# Mutating a minibinder against a DUF309 protein

The target is a DUF309 domain-containing protein from Gammaproteobacteria, possibly a single domain of it. The site is mostly helical, with aromatic and aliphatic side chains bordered by charged ones, many of them acidic.

Target sequence: MSLLLWDELAALWQSGDFRGVHDWVNERWSRTVQESPDGDADPFARFLQGLAFAALAFHFAEEQNGESAAIFVEDGLEVLSRLPPSYAGIEITPIVDALAELRERLPVTGLGLPIPPVVAGVRALRFSHGSM

Starting 86-residue minibinder: SRRERQVQRVRTVAANFIILAHDAGLSRPLMALLVGFLRFLKERADGFTREEIFDGFSEVFRILLENADDPEEARRRVEAVERRLA

Predicted complex (target, then binder):
Amino acid sequence: MSLLLWDELAALWQSGDFRGVHDWVNERWSRTVQESPDGDADPFARFLQGLAFAALAFHFAEEQNGESAAIFVEDGLEVLSRLPPSYAGIEITPIVDALAELRERLPVTGLGLPIPPVVAGVRALRFSHGSM
Amino acid sequence: SRRERQVQRVRTVAANFIILAHDAGLSRPLMALLVGFLRFLKERADGFTREEIFDGFSEVFRILLENADDPEEARRRVEAVERRLA
Repeated sequence: MSLLLWDELAALWQSGDFRGVHDWVNERWSRTVQESPDGDADPFARFLQGLAFAALAFHFAEEQNGESAAIFVEDGLEVLSRLPPSYAGIEITPIVDALAELRERLPVTGLGLPIPPVVAGVRALRFSHGSM
Repeated sequence: SRRERQVQRVRTVAANFIILAHDAGLSRPLMALLVGFLRFLKERADGFTREEIFDGFSEVFRILLENADDPEEARRRVEAVERRLA
């Protein structure tokens, strides 16, 4: 098993470029599915898809699109909550917590109020102890 | 499971079309129709091939673009697609 090059992901994520995060992750997802004998059932592919959904949730929240953000919050939570607390060198729990927090904030958009900044989402990318 | 796998395929295709619809500036009522179609397909995911999933979203997306200024007509046409596929 090799460590993936997380440096580029970290740069995109920590700068808040969640559309870029999605695009980067989705490209790697596609390669994983193509190369895996298990196809889209591959556990690493599922993990990457969970990250892509989290990125879209944060992206649409930043765009003040609560309806789309809510879809991807639910999809991201469904996928990522099935993973262990740490996977592939990345801490999963902070990302799940950031998605859950966003979910709690989304009803505010129905009152004409802006969705709060996604600071928790930007800070959610953390690497396992002894890694990055 | 096979159903979980098909649901993930629907999610993947849907994400691409939701991004395209947002970038095209489709109104919130039209975006809601796309979300409704996503839910319709999720409930029936094991009944469709990957190509049928993509073709369904492509057809719905075209309907939304063609009826961007008439959400009621867009809704009727999307519902007709759903009835045909049900």

Binder helix 1 lies across target Trp29, Phe53, Leu56, Phe60 and Phe72, while helix 2 meets target Glu67, Ile71 and Asp75. Each candidate is compared with the parent sequence, the best design at that point. All structures are computed rather than measured, so every effect on binding is a prediction.

## 1. I18Y

Judged against the parent sequence, I18Y confers greatly diminished predicted binding. Binder Ile18, on helix 1, rests against target Phe60 and Phe72, whereas tyrosine yields no reliable complex. Its rigid ring and hydroxyl probably fit this greasy patch poorly.

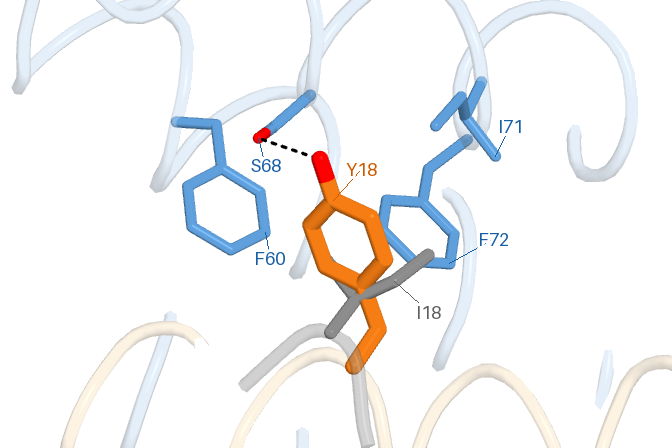
I18Y, with the old side chain gray, the new one orange, and target Phe60, Ser68, Ile71 and Phe72 blue. Here and below, any dashes link polar atoms that lie close in one sampled model; the text counts only contacts that most of the models share.

## 2. Q8R

The way I see it, Q8R is a predicted gain for binding. On helix 1, Gln8 only grazes the target. Arginine reaches target Asp40, making a salt bridge and a backbone hydrogen bond, and leans on Ala41. That apparently outweighs the like charge of nearby target Arg46 and the loss of binder Arg9's bridge to Asp40. Q8R is carried forward.

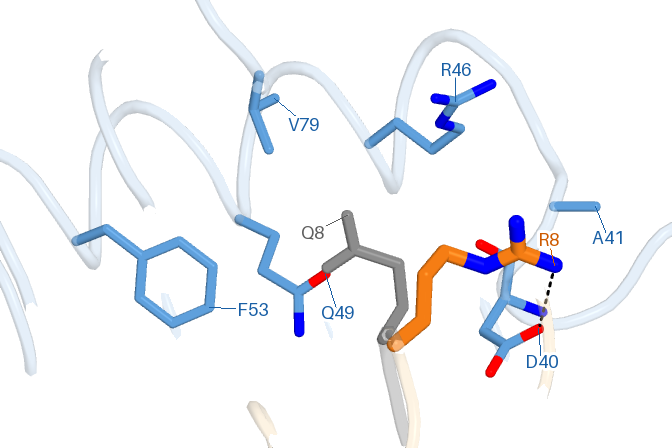
Q8R with target Asp40, Ala41 and Arg46.

## 3. T12I/A15M/H22M

The computed effect of T12I/A15M/H22M on binding is a large reduction. Along the parent's helix 1, Thr12 touches target Trp29 and hydrogen-bonds to Gln49, Ala15 meets target Phe72, and binder His22 meets target Phe60 and Glu63. The mutant has no dependable placement, and I can't assign the damage to any one mutation.

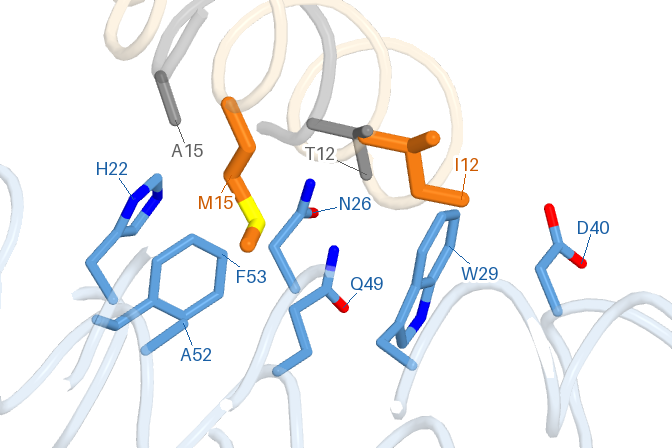
A15M and T12I with target Trp29, Gln49 and Phe53.

## 4. D23E

If I had to sum up the prediction for D23E, it'd be much worse. Either acid at this helix 1 position pairs with target Arg19. Elsewhere, binder Arg28 loses its hold on the target's Glu63 backbone and Asn65, so keeping the bridge with a longer side chain may shift the binder.

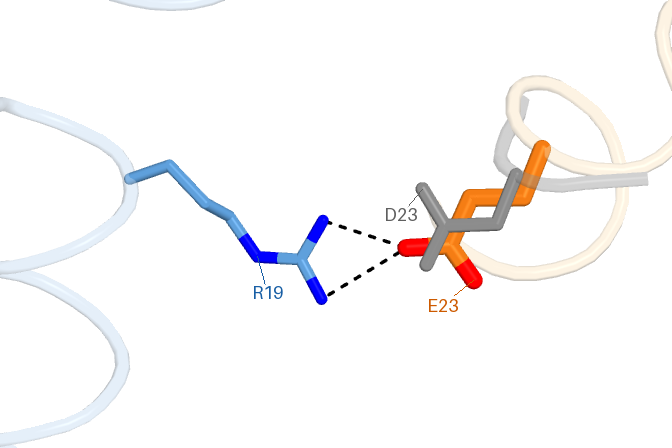
D23E beside target Arg19.

## 5. A15Y

In comparison to the parent sequence, the binder carrying A15Y shows a large loss of predicted affinity. Binder Ala15 sits directly against target Phe72, and no convincing complex forms with tyrosine. I suspect there is too little room for a broad, inflexible ring.

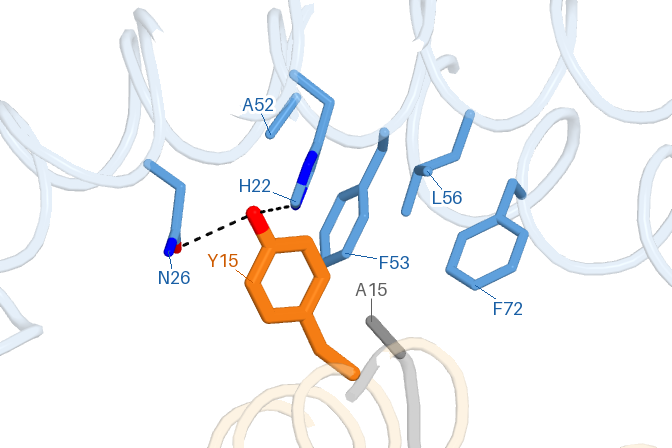
A15Y among target Phe53, Leu56 and Phe72.

## 6. D23H

Set against the parent sequence, D23H confers sharply diminished binding in the model. Histidine replaces the acid that pairs with target Arg19, and the binder can't be placed with confidence. The imidazole ring may be awkward beside that arginine, though there are no contacts to confirm it.

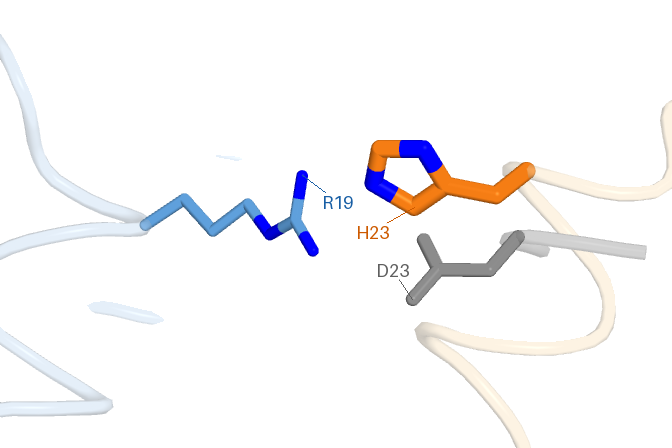
D23H beside target Arg19.

## 7. I19V

As I read it, I19V is a heavy predicted loss for binding. Binder Ile19, on helix 1, nestles against target His22 and Leu56, while the valine variant finds no settled position. Valine is just one carbon smaller, which suggests that isoleucine's full reach matters.

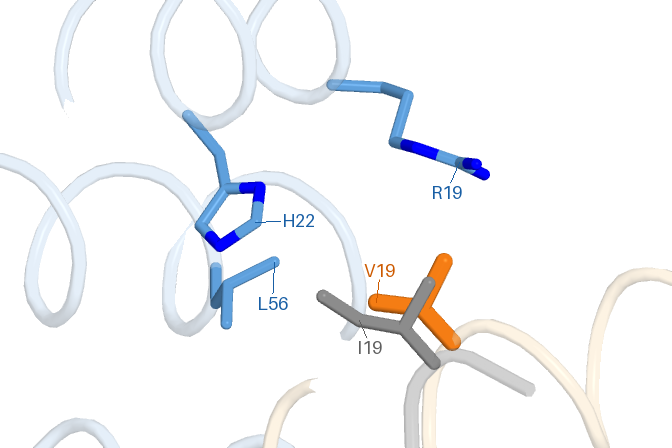
I19V with target Arg19, His22 and Leu56.

## 8. M31F/V35I/K42Q

The expected effect of M31F/V35I/K42Q on binding is a steep reduction. On the parent's helix 2, Met31 skims target Asn65 and Ser68, Val35 contacts target Ile71, and Lys42 pairs with target Asp75. The mutant gives no trustworthy complex. Added bulk, lost charge or both could be responsible.

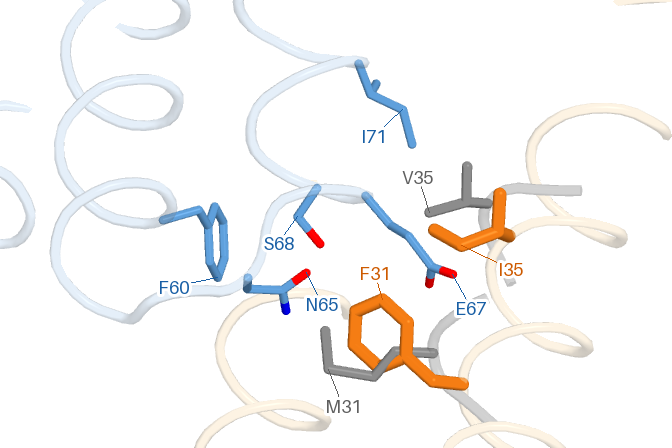
V35I and M31F with target Asn65, Ser68 and Ile71.

## 9. R28T

In a word, the prediction for R28T is worse. From helix 2, Arg28 hydrogen-bonds to the backbone of target Glu63 and Gln64 and lies along Asn65. Threonine merely brushes target Glu67 and seems too short to hold that loop. A new contact between binder Arg11 and target Glu78 doesn't compensate.

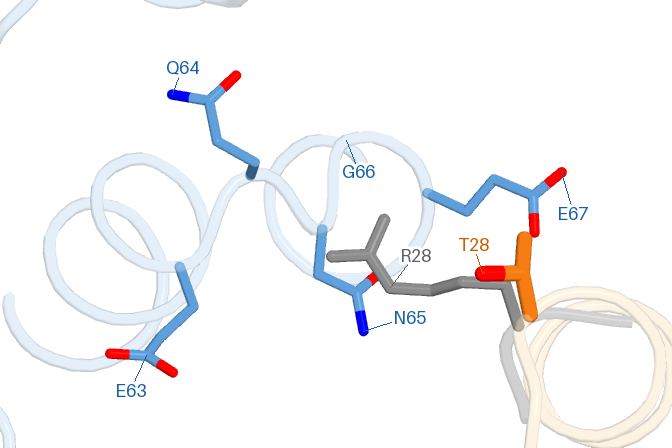
R28T with target Glu63, Gln64, Asn65 and Glu67.

## 10. I18M

Compared with the parent sequence, the binder carrying I18M shows a loss of modelled affinity. Methionine keeps target Phe72 but trades Phe60 for Ser68, and binder Arg8 slips off target Ala41. A small polar serine is presumably a poorer packing partner than a phenyl ring.

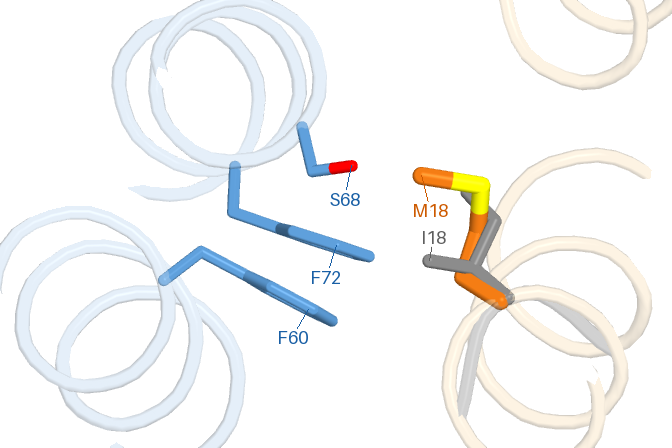
I18M with target Phe60, Ser68 and Phe72.

## 11. R8A

Judged against the parent sequence, R8A confers far weaker predicted binding. Alanine removes the side chain that grips target Asp40 and Ala41, and no reliable arrangement emerges. A methyl group is probably too small to find substitute contacts.

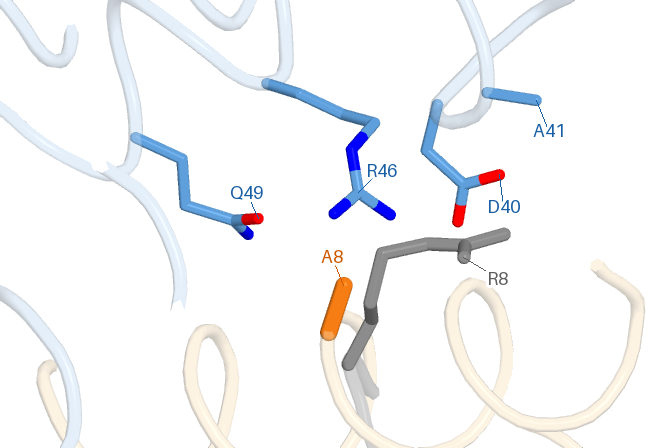
R8A with target Asp40, Ala41, Arg46 and Gln49.

## 12. L38A

The way I see it, L38A is a large predicted gain for binding. On helix 2, Leu38 presses on target Ile71, which alanine hardly reaches. Binder Arg11 also exchanges its salt bridge to target Glu78 for simple packing. These contacts don't explain the gain, though less bulk might let the helix seat more comfortably. L38A joins the parent sequence.

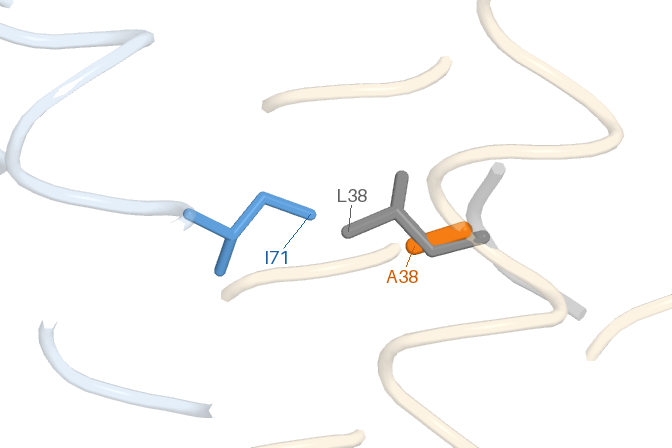
L38A beside target Ile71.

## 13. H22E

The computed effect of H22E on binding is neutral. Like the histidine, binder Glu22 touches target Phe60, and it adds a salt bridge to target Arg19 and a hydrogen bond to His59. Binder Met31 now reaches Phe60 too. Repulsion from target Glu63 may cancel these benefits, and the histidine stays.

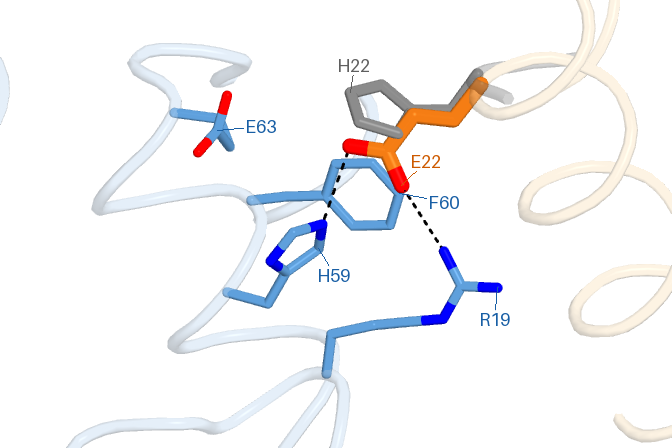
H22E with target Arg19, His59, Phe60 and Glu63.

## 14. R8M

If I had to sum up the prediction for R8M in a word, it'd be neutral. Methionine leaves the target's Asp40 loop to lie against Gln49, Phe53 and Val79. Meanwhile binder Arg9 and Arg50 pair with target Asp40, and binder Glu4 with target Arg82. It looks like an even trade, and Arg8 is retained.

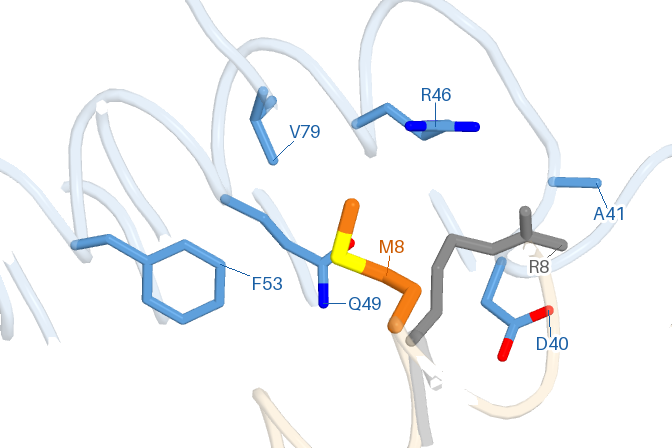
R8M with target Asp40, Gln49, Phe53 and Val79.

## 15. D23S

In comparison to the parent sequence, the binder carrying D23S shows essentially no change in predicted affinity. Serine gives up the salt bridge and scarcely reaches target Arg19, so that bridge appears dispensable, at least with L38A present. The parent keeps Asp23.

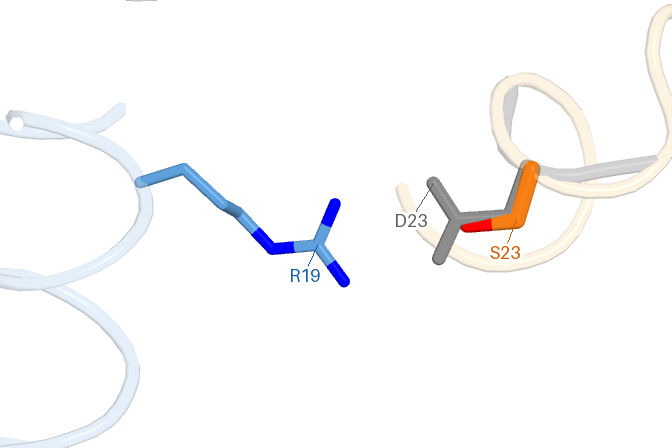
D23S beside target Arg19.

## 16. A15M

Judged against the parent sequence, A15M confers no real change in modelled binding. Methionine keeps alanine's contact with target Phe72 and extends to target His22, Phe53 and Leu56, while binder Arg9 regains target Asp40. A flexible chain seems to fit where tyrosine didn't, although the parent has changed since then. The mutation isn't kept.

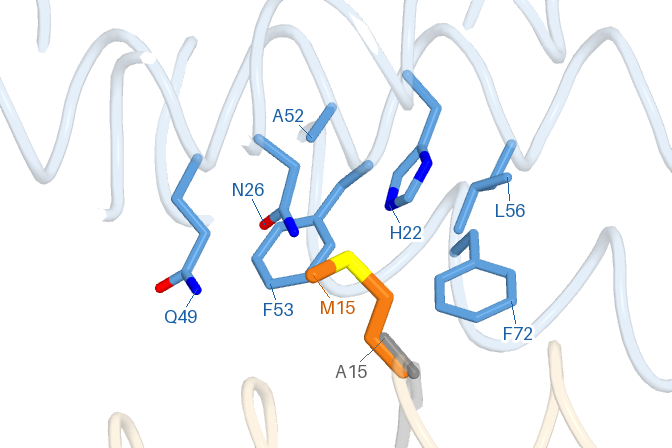
A15M among target His22, Phe53, Leu56 and Phe72.

## 17. R11Q/L20A/P71V

To my eye, R11Q/L20A/P71V is a predicted gain for binding. On helix 1, Gln11 stays against target Phe53 and replaces arginine's salt bridge to Asp75 with hydrogen bonds to target Arg46, Asp75 and Glu78. An amide both donates and accepts, which suits such mixed charges. Binder Arg8 also gains contact with target Arg46, and binder Arg9 bridges to target Asp40.

Binder positions 20 (helix 1) and 71 (helix 4) make no lasting target contact before or after, but could affect the fold, so credit belongs to the set. All three are carried forward.

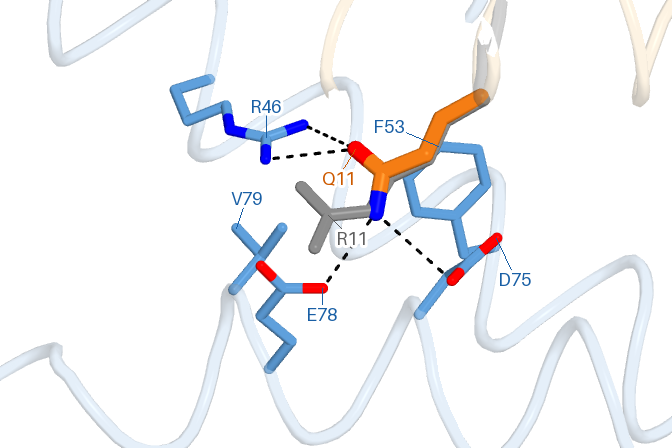
R11Q with target Arg46, Phe53, Asp75 and Glu78.

## 18. D23Q

The expected effect of D23Q on binding is neutral. Glutamine only grazes target Arg19, again suggesting that the salt bridge can be spared. Since it is about as long as glutamate, length alone may not explain D23E, though the parents differ. Binder Asp23 stays.

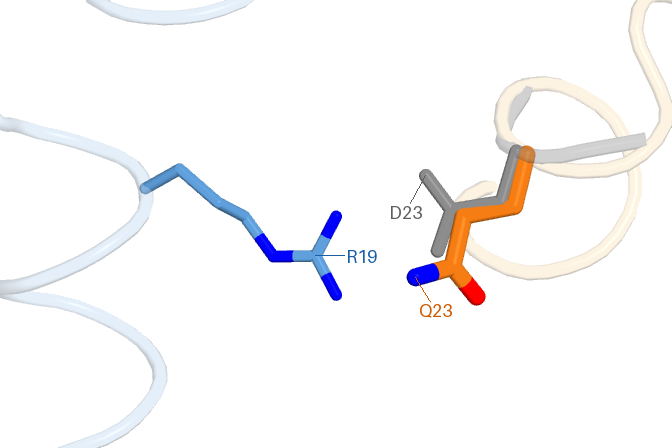
D23Q beside target Arg19.

## 19. R9I

Summed up in a word, the prediction for R9I is neutral. On helix 1, Arg9 pairs with target Asp40, which isoleucine just skims. Binder Arg8 already engages that acid, probably making Arg9's bridge redundant. The parent sequence is unchanged.

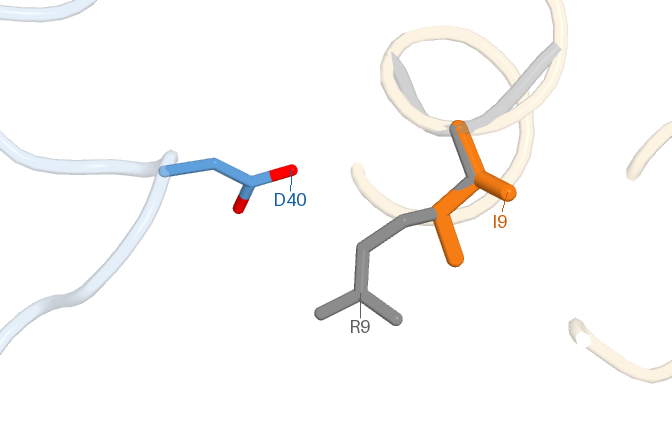
R9I beside target Asp40.

## The best design and what the target wants

The best design is candidate 17, which carries Q8R/R11Q/L20A/L38A/P71V. It is predicted to bind far better than the start, with a confidently modelled interface.

Final sequence: SRRERQVRRVQTVAANFIIAAHDAGLSRPLMALLVGFARFLKERADGFTREEIFDGFSEVFRILLENADDVEEARRRVEAVERRLA

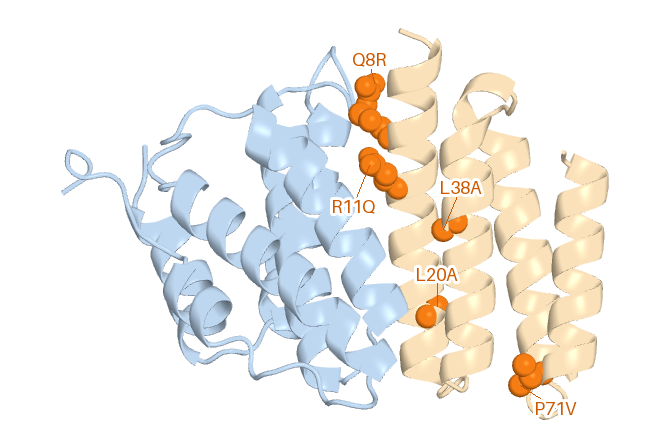
The final complex, with the target pale blue, the binder pale orange, and side chains that differ from the start as orange spheres.

The predictions favor a hydrophobic center on binder helix 1, with Ile18 against target Phe60 and Phe72, and Ile19 against target His22 and Leu56. Binder position 15 takes alanine or flexible methionine. Position 8 needs substantial contact, either through arginine on target Asp40 or methionine near Phe53. Glutamine at binder position 11 is favored, though tested only together with L20A/P71V.

On helix 2, the models prefer Arg28 reaching the target backbone and a small residue at 38. Binder Thr12, Val35 and Lys42 were changed only in losing combinations, so keeping them is prudent. There is more latitude in the later parents, where position 9 tolerates isoleucine, 22 glutamate, and 23 serine or glutamine.

The predictions argue against tyrosine at binder position 15 or 18, methionine at 18, glutamate or histidine at 23, and cutting back to alanine at 8, valine at 19 or threonine at 28.